# Substitutions in a minibinder against uroporphyrinogen-III synthase

A methionine, with its long and flexible sulfur-containing side chain, lies on a strand of the target, uroporphyrinogen-III synthase from Alphaproteobacteria. Around it are valines and threonines, a short stretch of helix and several loops. The binder is a 71-residue miniprotein, and each variant is built on the current lead and compared with it. All structures and binding outcomes here are computed, and none has been checked by experiment.

Target sequence: MRILVTRPEPDAQSTIDRLRAIGIEGVAAPLMSRVTLDFHLPALEGFAALAVTSTNALRALAERQPLDPLLHLPVYAVGDRTAHEARLLGFTDVVSTGGTLDGLATTLALARIAGPILYPAGRHLSGDLARALAPHGVMVVTVTTYDMVAEPALPPSILAQLQDDGFGAVLLYSRRSAEIFAHLTAPSLPETKRRALAALCLAENVAQPLIEWRFNRVHLADRPDEEAMMALALAFAREQSGP

Starting binder sequence: MEPESTAFVVLPENLPEAVRLALSPSPDFVATVSAEGLEPETFDLATAEDARRLPDPGGRPWRVTGRRRPR

The two are predicted to dock like this:
Amino acid sequence: MRILVTRPEPDAQSTIDRLRAIGIEGVAAPLMSRVTLDFHLPALEGFAALAVTSTNALRALAERQPLDPLLHLPVYAVGDRTAHEARLLGFTDVVSTGGTLDGLATTLALARIAGPILYPAGRHLSGDLARALAPHGVMVVTVTTYDMVAEPALPPSILAQLQDDGFGAVLLYSRRSAEIFAHLTAPSLPETKRRALAALCLAENVAQPLIEWRFNRVHLADRPDEEAMMALALAFAREQSGP
Amino acid sequence: MEPESTAFVVLPENLPEAVRLALSPSPDFVATVSAEGLEPETFDLATAEDARRLPDPGGRPWRVTGRRRPR
């Protein structure tokens, strides 16, 4: 049995590697790609910290400039994955703040940071941290560094395999990915095929667009994390091979 | 053409510094500032000193965006 993996790269390959470790073949069909924008950083003197909510922002920074002038700054990362990426890039003072934007904002407010915070962010997420911290007297400078751009179509070979029952399931990690998947498949995938394809979703809100488009076989991870998604994939694969 | 912008939400006392940072990428940047409830709601500033001439937003925070001037 093969499972379709729709995450942007490099996450798609990471998920495929984890699936292979549990005996499942994954096939990549990223529905979005990161595009590094033509951004300009303000003068860096006087910044007291970096705040980061996505590894994509770190990658966008690294693509456009040497990181050396930034490496001395403490980094407040929204969660462990972003903190790990920051450490790999050479940041030495990195704090992971529990996985939510609210947790990040609370940590920054309590840290009594004595200067502006640089926040490299995605196009659709910019501004929220700055608004959360303004009442606490913490200035956040948001720089929009990347966009996540939807693919206009699935690769023809992937679409042909979907039409030929070539995948037992699709993994979906976000509501936007589920919406794109449904839109890209609906013109070519008959309702009978959509009803038969299993969708393994990170959370209930990810699944909502699929139900509207008649993808009736929806399974949810127990927690919104990669370990729970792998457990779901393994349980699903074992169920399909039992009878 | 409007490339990437820098955005801040700051208390009124921090507005001059926020404007200076928004203008810092190059001399041809403009700082757009806004506060809900003002008329006009939005102002374009060329210098941080211009922030001192803005109306009192009544304790509401300012939103500051830096962007390159149109050609």

## Glu4→Asp + Leu11→Asn + Leu21→His

The starting design cannot be placed reliably on the target, so binder loop residues Glu4 and Leu11, and Leu21 in its first helix, have no known partners. This variant is predicted to be affinity-lowering. It also lacks a dependable pose, so contacts cannot explain the result. Two leucines give way to polar residues, but no single substitution can be blamed.

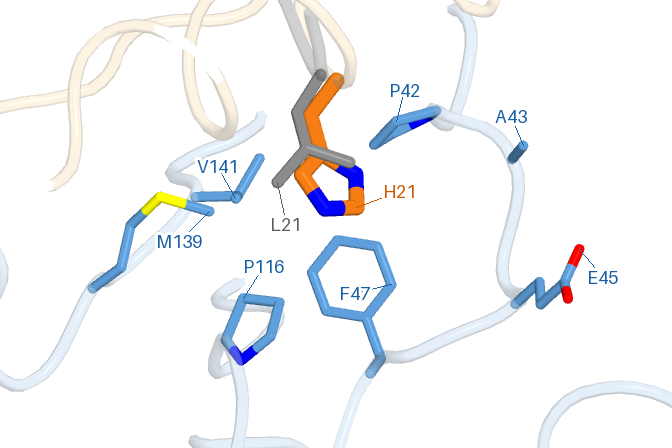
Leu21→His near target Pro42, Phe47, Pro116 and Val141, with the old side chain in gray, the new one in orange and target residues in blue. Only one of the repeated predictions is pictured each time, with dashes for its possible hydrogen bonds; the text counts only contacts that most of the models share.

## Phe8→Gln

Phe8 sits in the binder's first strand, with no assignable contacts in the starting design. With Phe8→Gln, predicted binding weakens. The placement stays uncertain. Trading a hydrophobic ring for a polar amide may remove a useful nonpolar surface, though no contact shows this.

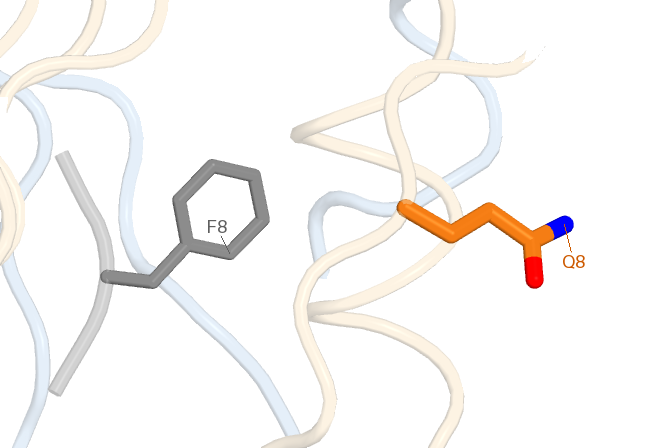
Phe8→Gln, with the old binder laid onto the new pose and no target residue close enough to draw.

## Ala7→Ser

Ala7, in the same binder strand, likewise has no defined partner. Predicted binding after Ala7→Ser is better than that of the current lead. A credible pose appears, in which Ser7 forms a backbone-to-backbone hydrogen bond with target Thr142, as neighboring strands do in a sheet.

The bond does not use the new hydroxyl, so the benefit is probably indirect. Serine is somewhat more at home in a strand than helix-favoring alanine, which may help the pairing. This variant becomes the current lead.

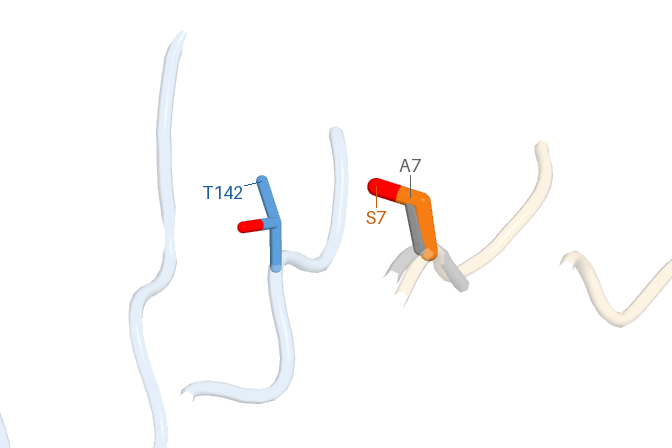
Ala7→Ser beside target Thr142.

## Ser5→Leu

Binder Ser5, in the loop before the first strand, only grazes target Thr142, Val143 and Thr144. Variant Ser5→Leu is predicted to lower affinity. The pose becomes uncertain again. Such light contacts do not explain the loss, and this lead's docking may simply be easy to disturb.

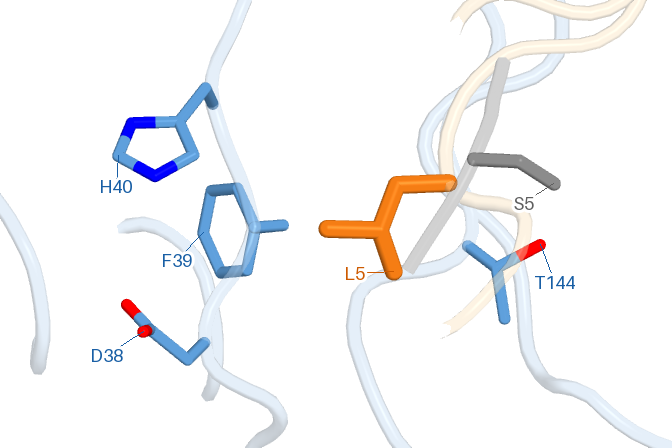
Ser5→Leu near target Asp38, Phe39, His40 and Thr144.

## Glu4→Asp + Asn14→Arg + Pro25→Ala

Binder Glu4 lies against target Leu37, Asp38 and Phe39 and forms a salt bridge with Arg123. Asn14, in a binder loop, rests on target Met139, while Pro25 in the first helix meets target His40 and Pro42. With these three substitutions, predicted binding improves greatly.

Asp4 has no persistent partner, and Ala25 keeps only His40. Arg14 still covers Met139 and adds a hydrogen bond to the backbone of target Gly137. Elsewhere, binder Ser5 gains a backbone hydrogen bond with target Thr144, extending the strand pairing.

Arginine suits its spot in principle, with a nonpolar stem to lay against methionine and a polar tip to reach a backbone carbonyl. The longer pairing may also help, but the credit cannot be divided. All three substitutions enter the current lead.

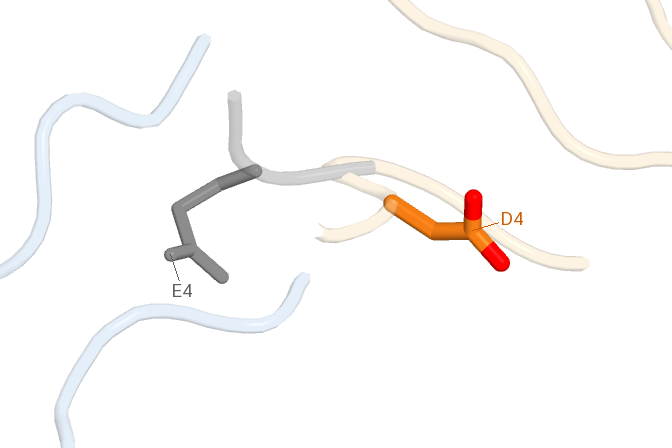
Glu4→Asp, with the old binder laid onto the new pose and no target residue near enough to be shown.

## Ser5→Lys

Binder Ser5 now pairs through its backbone with target Thr144. Modelled binding after Ser5→Lys is on par with that of the current lead. Lys5 makes the same hydrogen bond. A main-chain contact is available to most residues, which probably explains why a long, charged side chain makes little difference. The lead keeps serine.

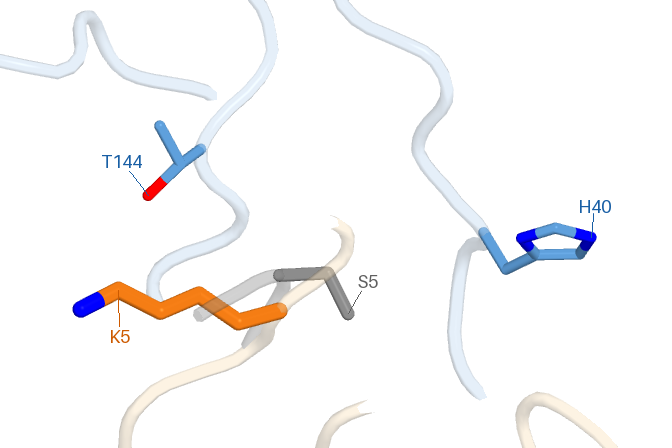
Ser5→Lys near target His40 and Thr144.

## Leu21→Phe

From the binder's first helix, Leu21 leans on target Pro116. Variant Leu21→Phe is predicted to be affinity-lowering. The ring nevertheless reaches more of the target, touching Pro42, Gly46, Phe47 and Val141 as well as Pro116.

This patch is largely nonpolar, so the difficulty is more likely shape than chemistry. A rigid ring may keep the helix from seating as it does with leucine. A wider set of contacts need not mean a better interface.

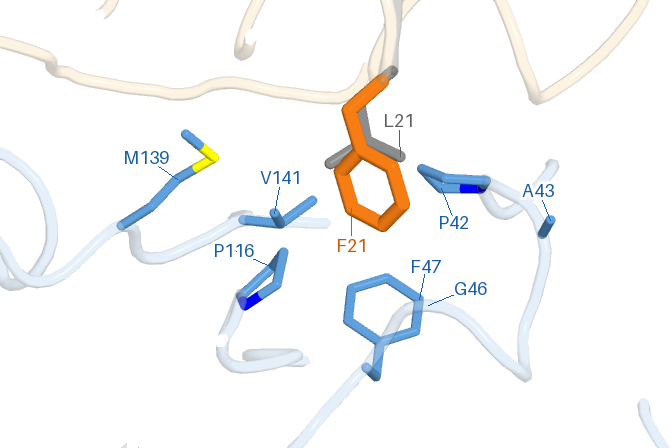
Leu21→Phe among target Pro42, Gly46, Phe47, Pro116 and Val141.

## Asp4→Glu + Glu17→Thr + Leu21→Val

Binder Asp4 has no lasting contact, Glu17 in the first helix lies against target Met139, and Leu21 meets target Pro116. With this combination, predicted binding weakens sharply.

The restored Glu4 merely brushes target Thr144 and does not recover its salt bridge. Thr17 stays on Met139, joined by binder Ala18, while Val21 leaves Pro116 for target Pro42 and Phe47. The backbone bond between binder Ser5 and target Thr144 disappears.

Threonine and valine branch close to the backbone and are less comfortable in helices than the residues they replace. They might shift the helix and loosen the strand pairing, although neither is tested alone.

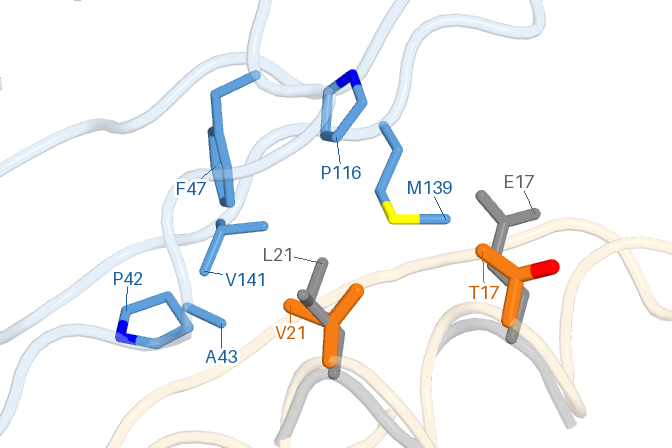
Leu21→Val and Glu17→Thr near target Pro42, Phe47, Pro116 and Met139.

## Ala18→Leu + Leu21→Val + Arg63→Trp

In the current lead, Ala18 just skims target Met139 and Leu21 rests on target Pro116. Arg63, in the binder's fourth strand, forms a salt bridge with target Asp128, while also lying near the like charge of Arg131. Predicted binding after these substitutions is far worse than that of the current lead.

No reliable pose remains. Tryptophan cannot form the salt bridge, leucine may crowd the space near Met139, and valine shortens the reach of position 21. Any of these could contribute.

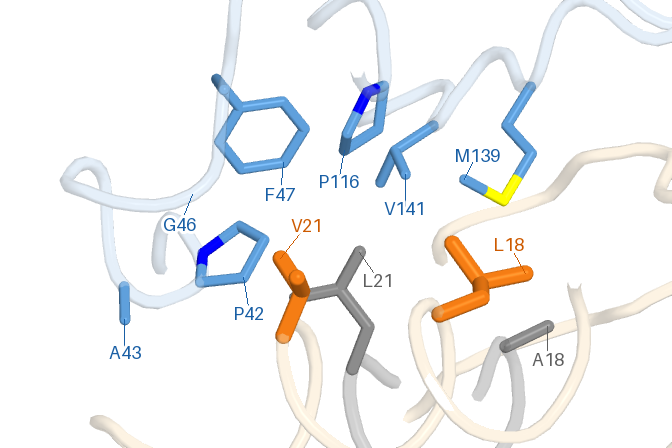
Leu21→Val and Ala18→Leu near target Pro42, Phe47, Pro116, Met139 and Val141.

## Phe8→Tyr + Val9→Thr + Leu11→Phe

Binder Phe8 covers target Met139 and Val141. Its strand neighbor Val9 fits against Ala130, Arg131 and Ala134 on a target helix, and binder Leu11 makes only glancing contact with Ala134. The variant is predicted to be strongly affinity-lowering.

The binder loses its defined placement. Tyrosine and threonine each bring a hydroxyl to a largely nonpolar contact, where burying it without a partner would be costly. That is a plausible cause, but the added bulk at position 11 cannot be excluded.

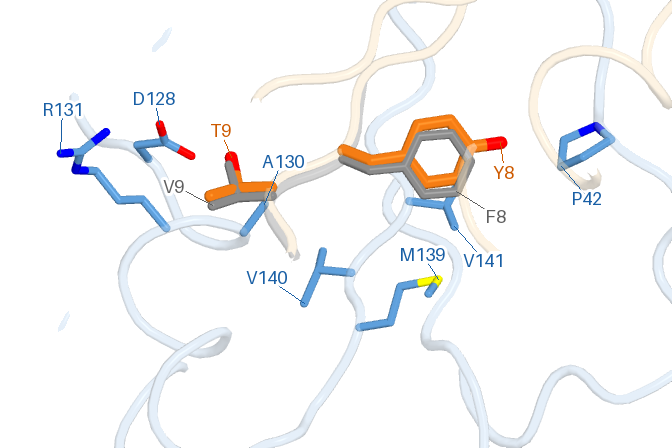
Val9→Thr and Phe8→Tyr near target Ala130, Arg131, Met139 and Val141.

## Ser7→His + Arg14→Trp + Phe29→Asn

Binder Ser7 pairs with target Thr142, and Arg14 bonds to the backbone of target Gly137 while lying over Met139. Phe29, in the binder's second strand, touches target His40. With all three replaced, predicted binding weakens greatly.

The complex can no longer be modelled with confidence. Tryptophan lacks arginine's flexible reach, asparagine offers His40 less surface, and histidine adds bulk beside the paired backbones. Their separate effects are unknown.

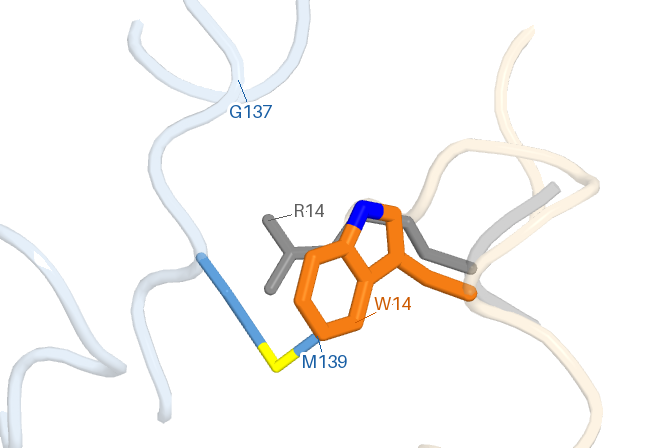
Arg14→Trp near target Gly137 and Met139, with the variant laid onto the earlier design's pose.

## Leu21→Ser

This substitution changes only binder Leu21, the partner of target Pro116. Computed binding after Leu21→Ser is far worse than that of the current lead. No dependable pose survives.

A small polar side chain probably leaves the nonpolar patch uncovered, and it may also weaken the binder's helix. Since phenylalanine fares worse than leucine too, the position seems to need both hydrophobic character and a particular shape.

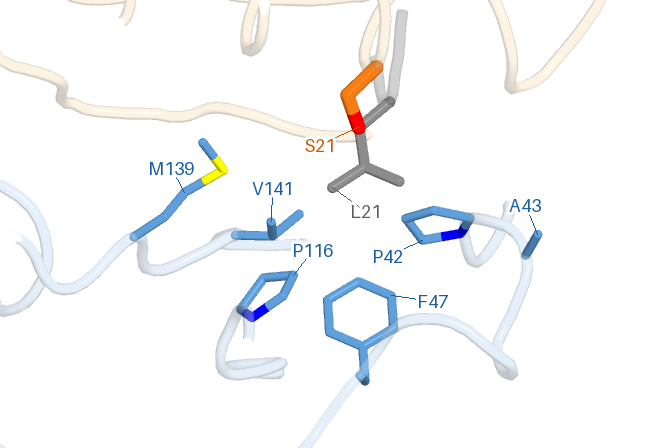
Leu21→Ser near target Pro42, Phe47, Pro116 and Val141.

## Ala18→Phe + Ala25→Thr + Arg68→Thr

Binder Ala18 lies at the fringe of target Met139. Ala25 sits against target His40, which also makes a hydrogen bond with Arg68 of the binder's fourth strand. This variant is predicted to reduce affinity substantially.

Its position on the target is unresolved. Both variants that enlarge Ala18 lose the pose, which is consistent with limited room there, but each carries other substitutions. Here the two changes around His40 could matter as much.

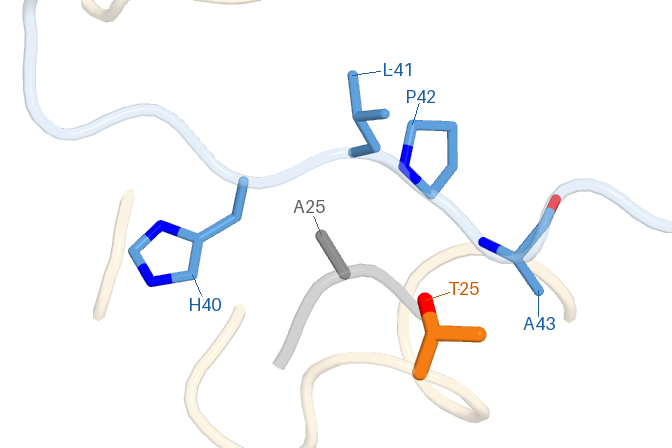
Ala25→Thr near target His40, Leu41, Pro42 and Ala43, with the variant laid onto the earlier design's pose.

## Phe8→Ile

The ring of binder Phe8 lies across target Met139 and Val141. With Phe8→Ile, predicted binding improves greatly. Ile8 touches the same residues, and the hydrogen bond from binder Arg68 to target His40 is lost, so the contacts alone do not account for the gain.

Isoleucine strongly favors strands and is more compact than phenylalanine, so it may let the paired strands fit more snugly. It also stays nonpolar, unlike the glutamine and tyrosine tried here. This variant becomes the current lead.

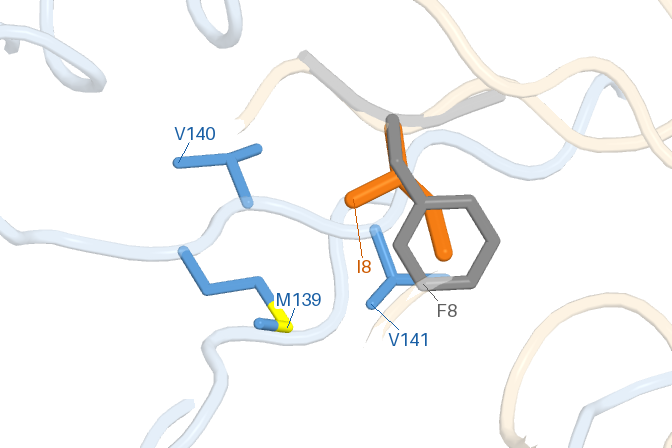
Phe8→Ile beside target Met139, Val140 and Val141.

## Ser5→Leu with Ile8 in place

Binder Ser5 still makes its backbone hydrogen bond with target Thr144. Predicted binding after Ser5→Leu is about level with that of the current lead. Leu5 preserves the bond, and binder Arg68 regains its link to target His40 with no clear benefit.

The same substitution is unfavorable in the earlier lead that lacks the Thr144 bond. Position 5 therefore appears tolerant once the pairing is established, which shows how an outcome can depend on the background. The lead retains Ser5.

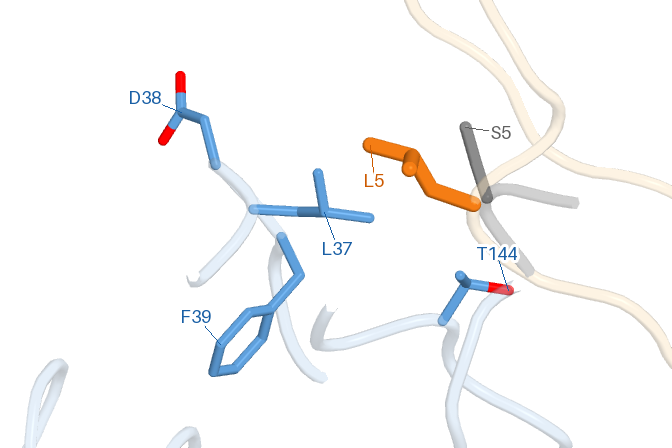
Ser5→Leu near target Leu37, Asp38, Phe39 and Thr144.

## Leu21→Pro

In the current lead, binder Leu21 nestles against both Phe47 and Pro116 of the target. Variant Leu21→Pro is predicted to be affinity-lowering. Pro21 touches target Pro42 and Val141 instead. Further along the helix, Ser24 loses its hydrogen bond to the backbone of target Ala43, and Ala25 parts from target His40.

Proline is shorter than leucine and lacks the backbone amide hydrogen that a helix uses. A local distortion would explain why the losses spread to the next turn. Leucine stays.

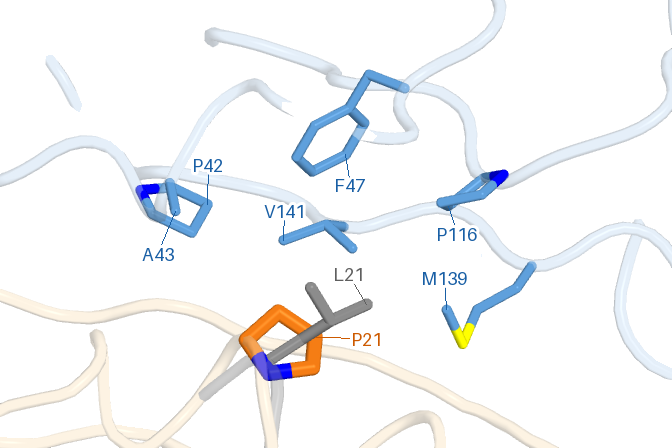
Leu21→Pro among target Pro42, Ala43, Phe47, Pro116 and Val141.

## The final design

The best design carries Glu4→Asp + Ala7→Ser + Phe8→Ile + Asn14→Arg + Pro25→Ala. It has a confidently modelled interface and is predicted to bind far better than the starting design.

Final binder sequence: MEPDSTSIVVLPERLPEAVRLALSASPDFVATVSAEGLEPETFDLATAEDARRLPDPGGRPWRVTGRRRPR

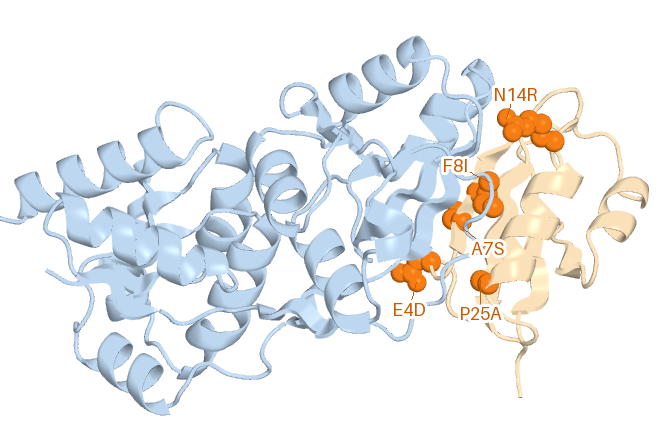
The whole final complex, with the target in pale blue, the binder in pale orange and the side chains that differ from the start as orange spheres.

## What this target wants from a binder

The predictions favor a binder that pairs its backbone with the target's strand, through positions 5 and 7 to target Thr144 and Thr142. Serine outperforms alanine at position 7, while position 5 accepts serine, lysine or leucine once the pairing is in place.

Nonpolar contacts flank this pairing. The clearest preferences are for compact, branched isoleucine at binder position 8, against target Met139 and Val141, and for leucine at position 21, against target Phe47 and Pro116. Binder Val9 meets the target helix at Ala130, Arg131 and Ala134. Binder Val10, Arg14 and Glu17 gather around Met139, with Arg14 also bonding to the Gly137 backbone.

At the margins, binder Glu2, Glu36 and Arg63 form salt bridges with target Arg123, Arg131 and Asp128, respectively. Binder Ser24 bonds to the backbone of target Ala43, and Ala25 and Ser26 rest on target His40. None of these is tested in isolation.

The predictions disfavor glutamine at position 8, and a small polar residue, an aromatic ring or proline at position 21. More tentatively, because the evidence comes from combined substitutions, they argue against bulk at position 18, hydroxyl groups at positions 8 and 9, and tryptophan in place of Arg14 or Arg63.